Q: What surface does this minibinder cover on its target, a double zinc ribbon domain-containing protein from Eubacteriales?

Target sequence: MSHFPNIRDQLFHVPSQQVGTALGGCLTSNLVTVRFKKGPVLSIRLAELVPNKNQPCPHCGRQLKPDRDGVCKDCYTVLCPICQECKCTEAKMI

Starting binder: SPMERFEYLTRLSKRLVASLRKEGLISFGEVWPNKGDPYVSLEVRSKKKLEKVKRKIKEFLGIDKVELLEFEDYFLVFVNANDN

Backbone model:
Amino acid sequence: MSHFPNIRDQLFHVPSQQVGTALGGCLTSNLVTVRFKKGPVLSIRLAELVPNKNQPCPHCGRQLKPDRDGVCKDCYTVLCPICQECKCTEAKMI
Amino acid sequence: SPMERFEYLTRLSKRLVASLRKEGLISFGEVWPNKGDPYVSLEVRSKKKLEKVKRKIKEFLGIDKVELLEFEDYFLVFVNANDN
């Protein structure tokens, strides 16, 4: 994500496909301290996180949520079950 | 000044976390800036310890109300040290 999360924000860790809670972090290292439901508290790179919040599909306006609808591991786009679009497809176009 | 208050509350919050850790009341504790205020994030493993943690927060920071997330095996406690 491009913005540092607030304390207690719900986050989706794209590489692991897990939801966690922001506990803290370090702006100079771009690491967020995250508590996942299982396992230890971890330091996670900001770039590997997306907010686990409802967001509208840019094409159809359907409310999407990372943990419910999934996130593309390559471009970090929240997947729409209707539009099924991924920025990776656009990036592969010449 | 607002910077002096921030630094004071940060130091006080770090003393709180250190005290909680010394007494074995928390499994995690960190102080970090959030929206310009010092925030305390804690993980507490039992309801009995949670009541002791709340008392210590009141003692160090003068704050009665904390934000609480309850999970199956633990609580996450959040408090803005600059809460009036």
């Amino acid at each position: 994500m491009s913005h540092f999360p607030n304390i207690r924000d719900q986050l989706f860790h794209v590489p692991s496909q897990q939801v966690g809670t922001a506990l803290g972090g370090c702006l100079t290292s771009n690491l967020v301290t995250v508590r996942f439901k299982k396992g230890p508290v971890l330091s996670i790179r900001l770039a590997e996180l997306v907010p686990n919040k409802n967001q509208p599909c840019p094409h159809c306006g359907r409310q999407l949520k990372p943990d419910r609808d999934g996130v593309c591991k390559d471009c970090y786009t929240v997947l729409c079950p209707i539009c099924q679009e991924c920025k990776c497809t656009e990036a592969k176009m010449i | 000044s607002p910077m002096e208050r921030f630094e004071y509350l940060t130091r006080l919050s770090k003393r709180l976390v250190a005290s909680l850790r010394k007494e074995g009341l928390i499994s995690f504790g960190e102080v970090w800036p959030n929206k310009g205020d010092p925030y305390v994030s804690l993980e507490v493993r039992s309801k009995k310890k949670l009541e002791k943690v709340k008392r210590k927060i009141k003692e160090f920071l003068g704050i009665d109300k904390v934000e609480l997330l309850e999970f199956e095996d633990y609580f996450l406690v959040f408090v803005n040290a600059n809460d009036n």

A: The binder's four strands cover a surface made mostly of strands. It includes the target's hydrophobic I7 and L23, the glycines G24 and G25, and the positively charged R8 and R35. All structures and binding outcomes here are computed predictions, not measurements. Each variant is made from the best design so far, the baseline, and compared with it.

Q: What happens with E to Q at position 30 and F to E at position 71?

A: The pair is predicted to be harmless but no help, so it is not kept. On the first strand, Q30 retains the hydrogen bond to the target's G25 backbone, adds one to T33 and touches G24. Binder loop position 71 loses a faint contact with target T21.

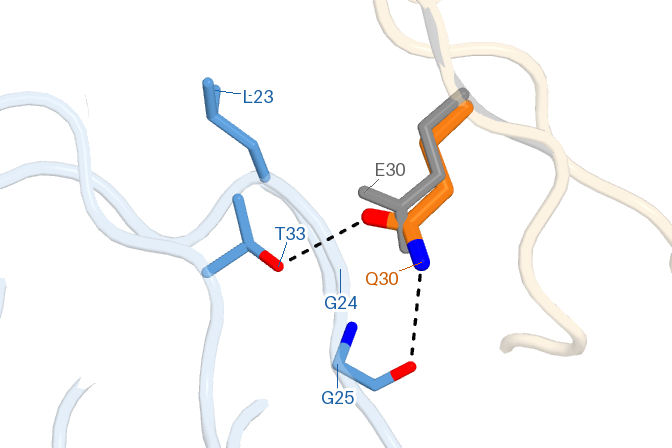
E to Q at position 30, with the old side chain gray, the new one orange, and target L23, G24, G25 and T33 blue. Each close-up shows one of several predicted models, with close polar atoms joined by dashes; the discussion ignores those that don't recur across predictions.

Q: And S to W at position 41?

A: It is predicted to bind far worse, with no reliable bound arrangement. On the second strand, S41 sits against the target's L23 and hydrogen bonds to its backbone. Tryptophan removes the hydroxyl and probably cannot fit there.

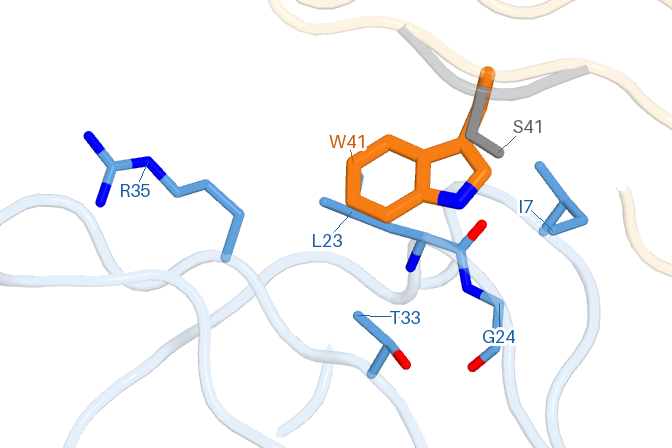
S to W at position 41, overlaid on the baseline pose near target I7 and L23.

Q: What about W to T at position 32 with F to Y at position 78?

A: This variant comes out far behind in the prediction, and its placement is uncertain. In the baseline, W32 on the first strand covers target F4, I7, G24 and G25, while F78 on the fourth meets I7, R8 and L23. Lost packing or a poorly accommodated tyrosine hydroxyl could be responsible.

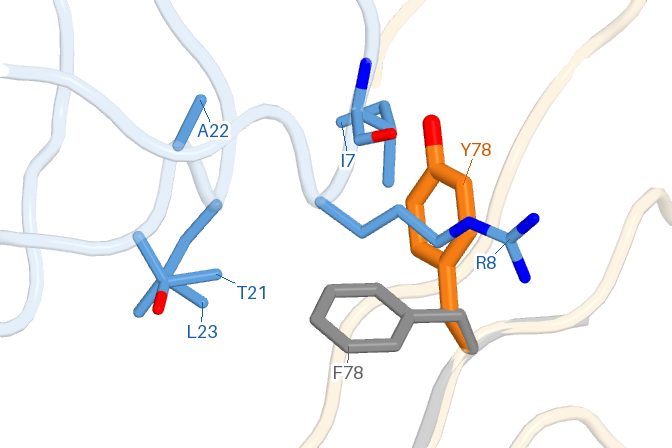
F to Y at position 78, overlaid on the baseline pose near target I7, R8 and L23.

Q: Y to V at position 39, together with F to W at position 78?

A: These are predicted to impair binding severely, leaving no dependable pose. The binder's Y39, on the second strand, and F78 both touch target I7. Valine may fall short or tryptophan may crowd the patch.

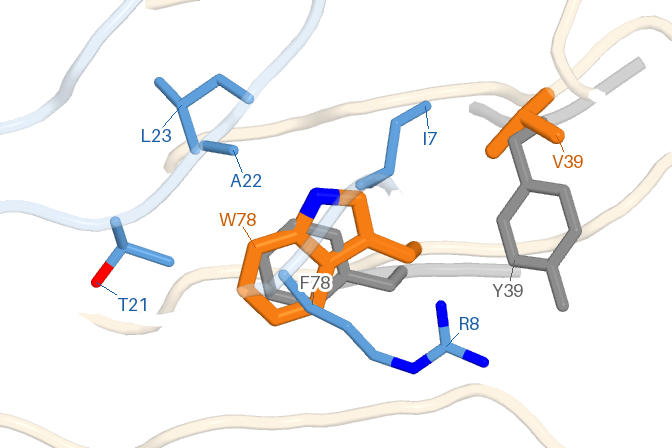
Y to V at position 39 and F to W at position 78, with target I7, R8 and L23.

Q: How does L to D at position 69 fare?

A: It is predicted to bind better and becomes the baseline. On the third strand, leucine only grazes the target's Q10 and T21. Aspartate forms a salt bridge with target R8, as the binder's E67 does, and that charge pairing plausibly explains the gain in this design.

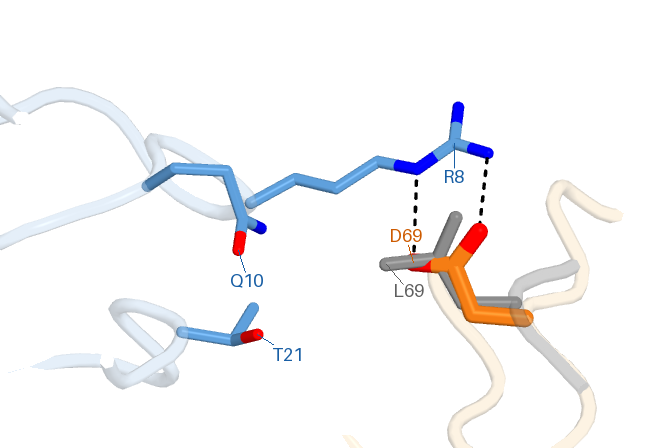
L to D at position 69, with target R8, Q10 and T21.

Q: What of S to Y at position 41 and D to W at position 69?

A: Together they are predicted to be very harmful, and the binder cannot be placed reliably. Large rings replace both the serine that bonds to target L23 and the aspartate that pairs with target R8. Either loss could matter.

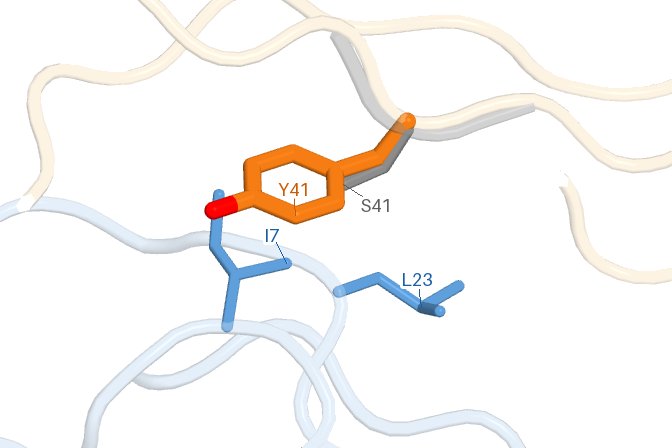
S to Y at position 41, overlaid on the baseline pose near target I7 and L23.

Q: And F to V at position 28 with L to Y at position 76?

A: The variant is predicted to bind much worse, with no trustworthy pose. F28, on the first strand, normally rests on target L23, T33 and V41, and L76, on the fourth, on T21, L23 and R35. Shrinking one while enlarging the other may spoil that fit.

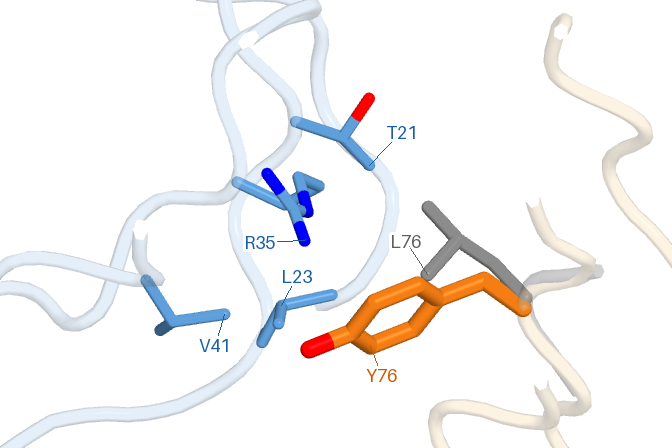
L to Y at position 76, overlaid on the baseline pose near target T21, L23 and R35.

Q: S to F at position 41, plus E to Y at position 43?

A: In the prediction, this falls far behind, and its new contacts are uncertain. The swaps remove two polar groups from the second strand: the hydroxyl that bonds to target L23 and the carboxylate that pairs with target R35.

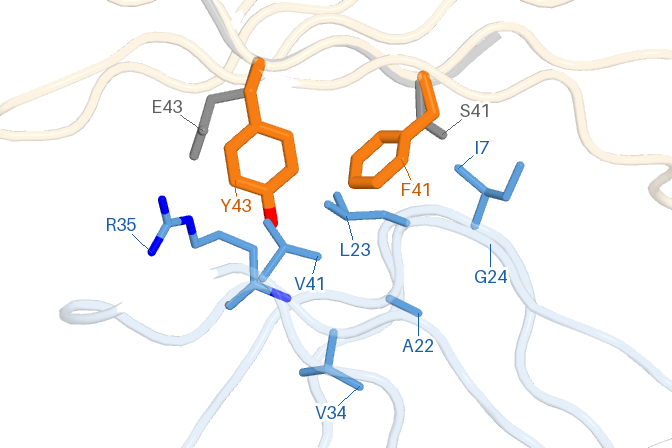
S to F at position 41 and E to Y at position 43, overlaid on the baseline pose near target L23 and R35.

Q: What about E to M at position 30 and Y to W at position 39?

A: They are predicted to improve binding, and both carry forward. Methionine trades the hydrogen bond to the target's G25 backbone for packing across G24, G25 and T33. Glycines leave a shallow surface that a flexible side chain can lie along. W39 touches target I7, as tyrosine does. Neither swap can take the credit alone.

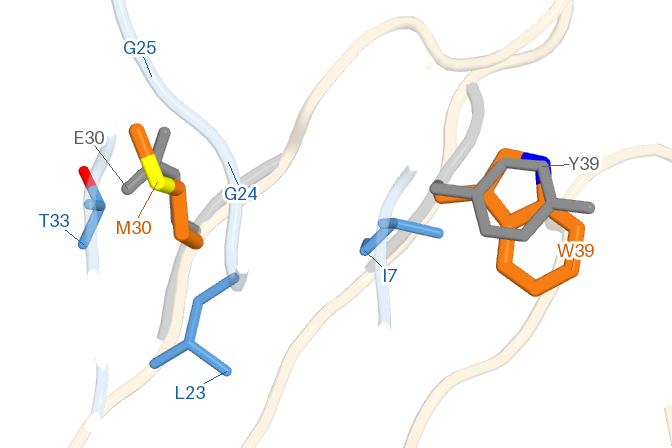
E to M at position 30 and Y to W at position 39, with target I7, G24, G25 and T33.

Q: How about S to F at position 41 with E to D at position 67?

A: This is predicted to bind far worse, without a settled pose. On the third strand, a shorter acid might miss the salt bridge to target R8. However, every variant with a ring at binder position 41 fares similarly, which points to crowding against target L23.

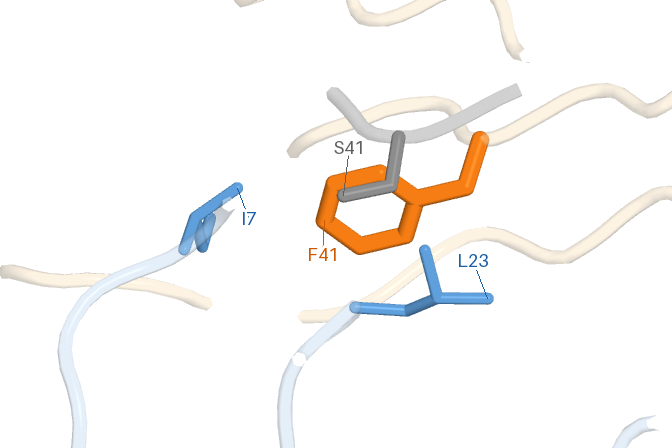
S to F at position 41, with target I7 and L23.

Q: And F to L at position 78 alone?

A: That swap is predicted to be very harmful, and no convincing complex emerges. Leucine is still hydrophobic, so the target's I7, R8 and L23 seem to need the size and flat shape of the phenyl ring.

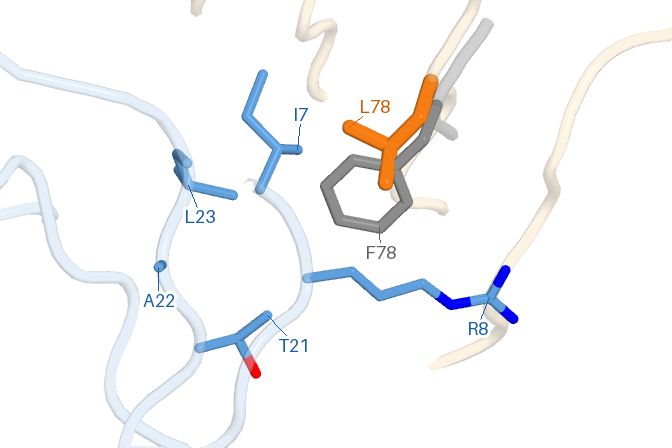
F to L at position 78, with target I7, R8 and L23.

Q: What does L to I at position 76 do?

A: It comes out behind in the prediction. Isoleucine keeps the contact with target R35 but loses T21 and L23. It is the same size as leucine but branches nearer the backbone, which probably changes its reach.

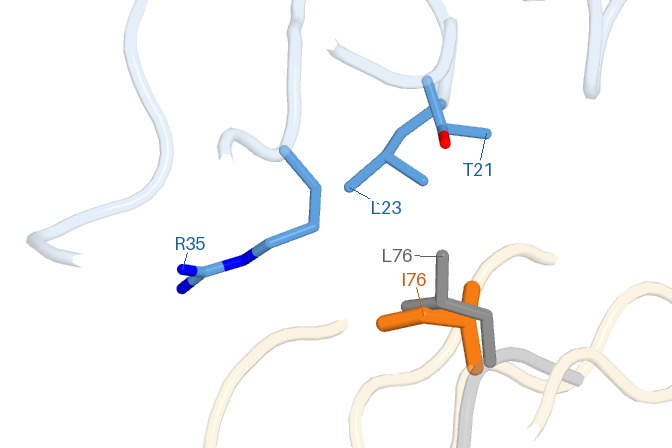
L to I at position 76, with target T21, L23 and R35.

Q: M to S at position 30, with E to W at position 43?

A: The pair is predicted to impair binding greatly, leaving the pose in doubt. Serine is probably too short to span target G24, G25 and T33, and tryptophan cannot form the salt bridge to target R35. Their separate effects are unknown.

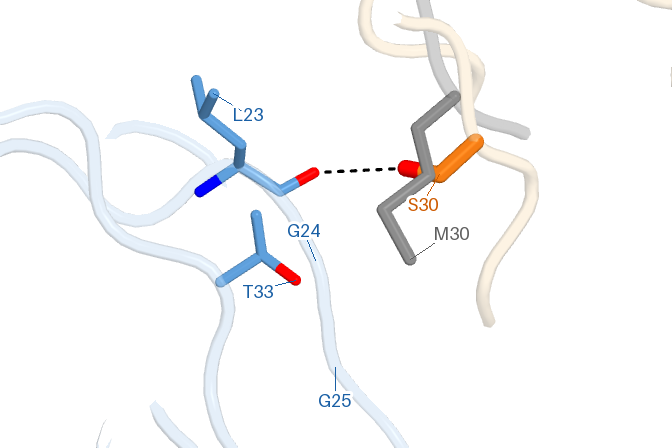
M to S at position 30, with target G24, G25 and T33.

Q: What about F to L at position 28 and L to Y at position 76?

A: This variant is predicted to bind worse. L28 loses target L23 and only brushes T33 and V41, while Y76 keeps target L23 and R35 but loses T21. The binder's F71 gains contacts with target R35 and K37, but M30 leaves target G25, S41 stops packing against target L23, and E43 loses its salt bridge. The disturbance appears to spread across the interface.

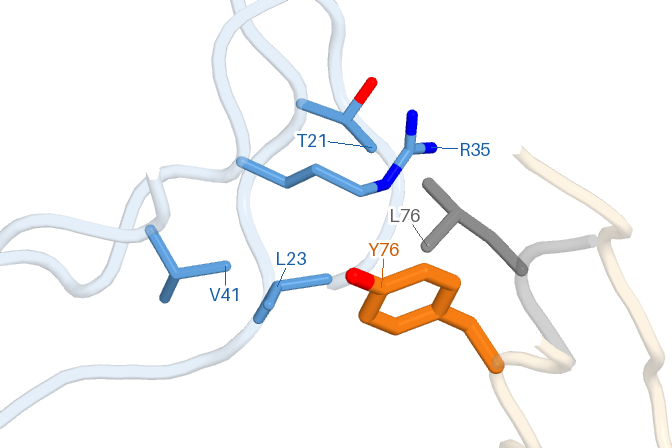
L to Y at position 76, with target T21, L23, R35 and V41.

Q: And M to L at position 30?

A: It is predicted to be harmful. Leucine touches only the target's G24, whereas methionine also reaches G25 and T33. A longer, unbranched chain seems to suit this surface.

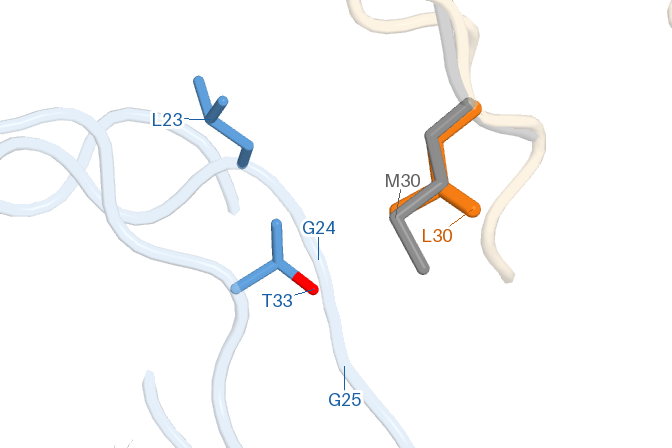
M to L at position 30, with target G24, G25 and T33.

Q: How do W to S at position 32 and N to Q at position 34 fare?

A: They come out ahead in the prediction and join the baseline. S32 gives up tryptophan's packing against target F4, G25, C26 and L27, but keeps G24 and hydrogen bonds to the G25 backbone. Along the same strand, Q34 retains asparagine's contacts with target N6 and I7, including the I7 backbone bond. The binder's M30 shifts from target G25 to L23, and its K35 leaves target N6. The new hydrogen bond may outweigh the lost packing, though neither swap is isolated.

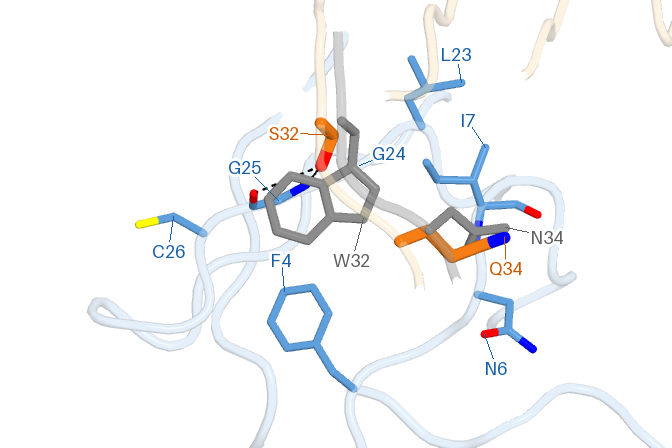
W to S at position 32 and N to Q at position 34, with target F4, N6, I7, G24 and G25.

Q: What happens with D to L at position 69?

A: It is predicted to bind about equally well, so aspartate stays. Leucine rests against target R8 in place of the salt bridge, and the binder's E43 adds packing with target R35. Those contacts may compensate, suggesting that aspartate's earlier advantage depends on the surrounding design.

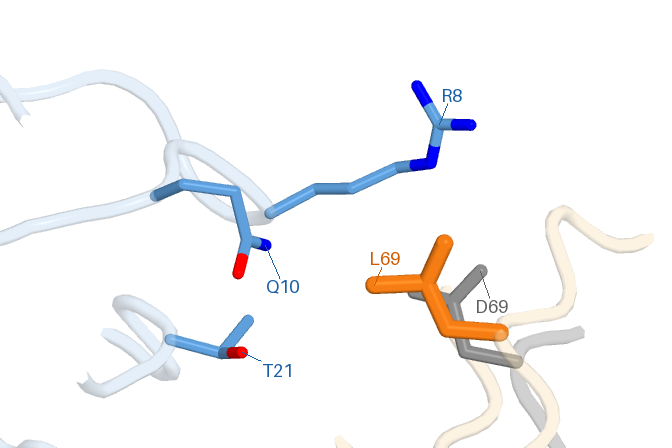
D to L at position 69, with target R8, Q10 and T21.

Q: Which design is best overall?

A: The one carrying M30, S32, Q34, W39 and D69. It is predicted to bind far better than the start, with a confidently modelled interface.

Its sequence: SPMERFEYLTRLSKRLVASLRKEGLISFGMVSPQKGDPWVSLEVRSKKKLEKVKRKIKEFLGIDKVELDEFEDYFLVFVNANDN

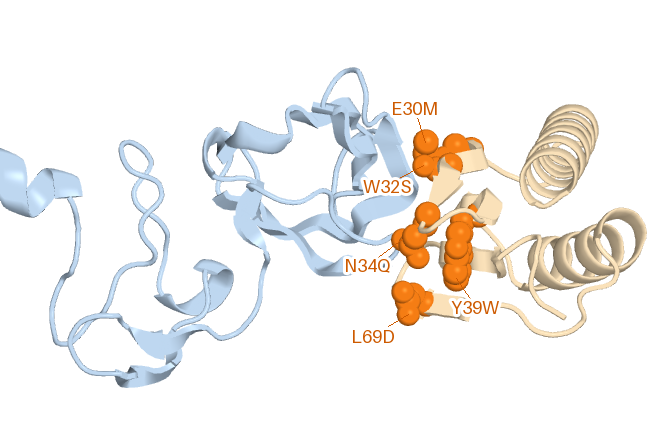
The whole final complex, with the target pale blue, the binder pale orange and side chains that differ from the start as orange spheres.

Q: So what does this target want from a binder?

A: The predictions favor closely fitted hydrophobic side chains around the target's I7 and L23, supplied by the binder's F28, M30, W39, L76 and F78. They also favor hydrogen bonds from the binder's S32, Q34 and S41 to the target backbone at G25, I7 and L23, respectively. Acids at binder positions 43 and 67 complement target R35 and R8, while position 69 accepts aspartate or leucine in the final design.

The predictions argue against aromatic bulk at binder position 41 and, less directly, at 43. Even conservative swaps deserve caution: leucine at 30 or 78 and isoleucine at 76 are each predicted to impair binding, so shape appears to matter as well as hydrophobicity.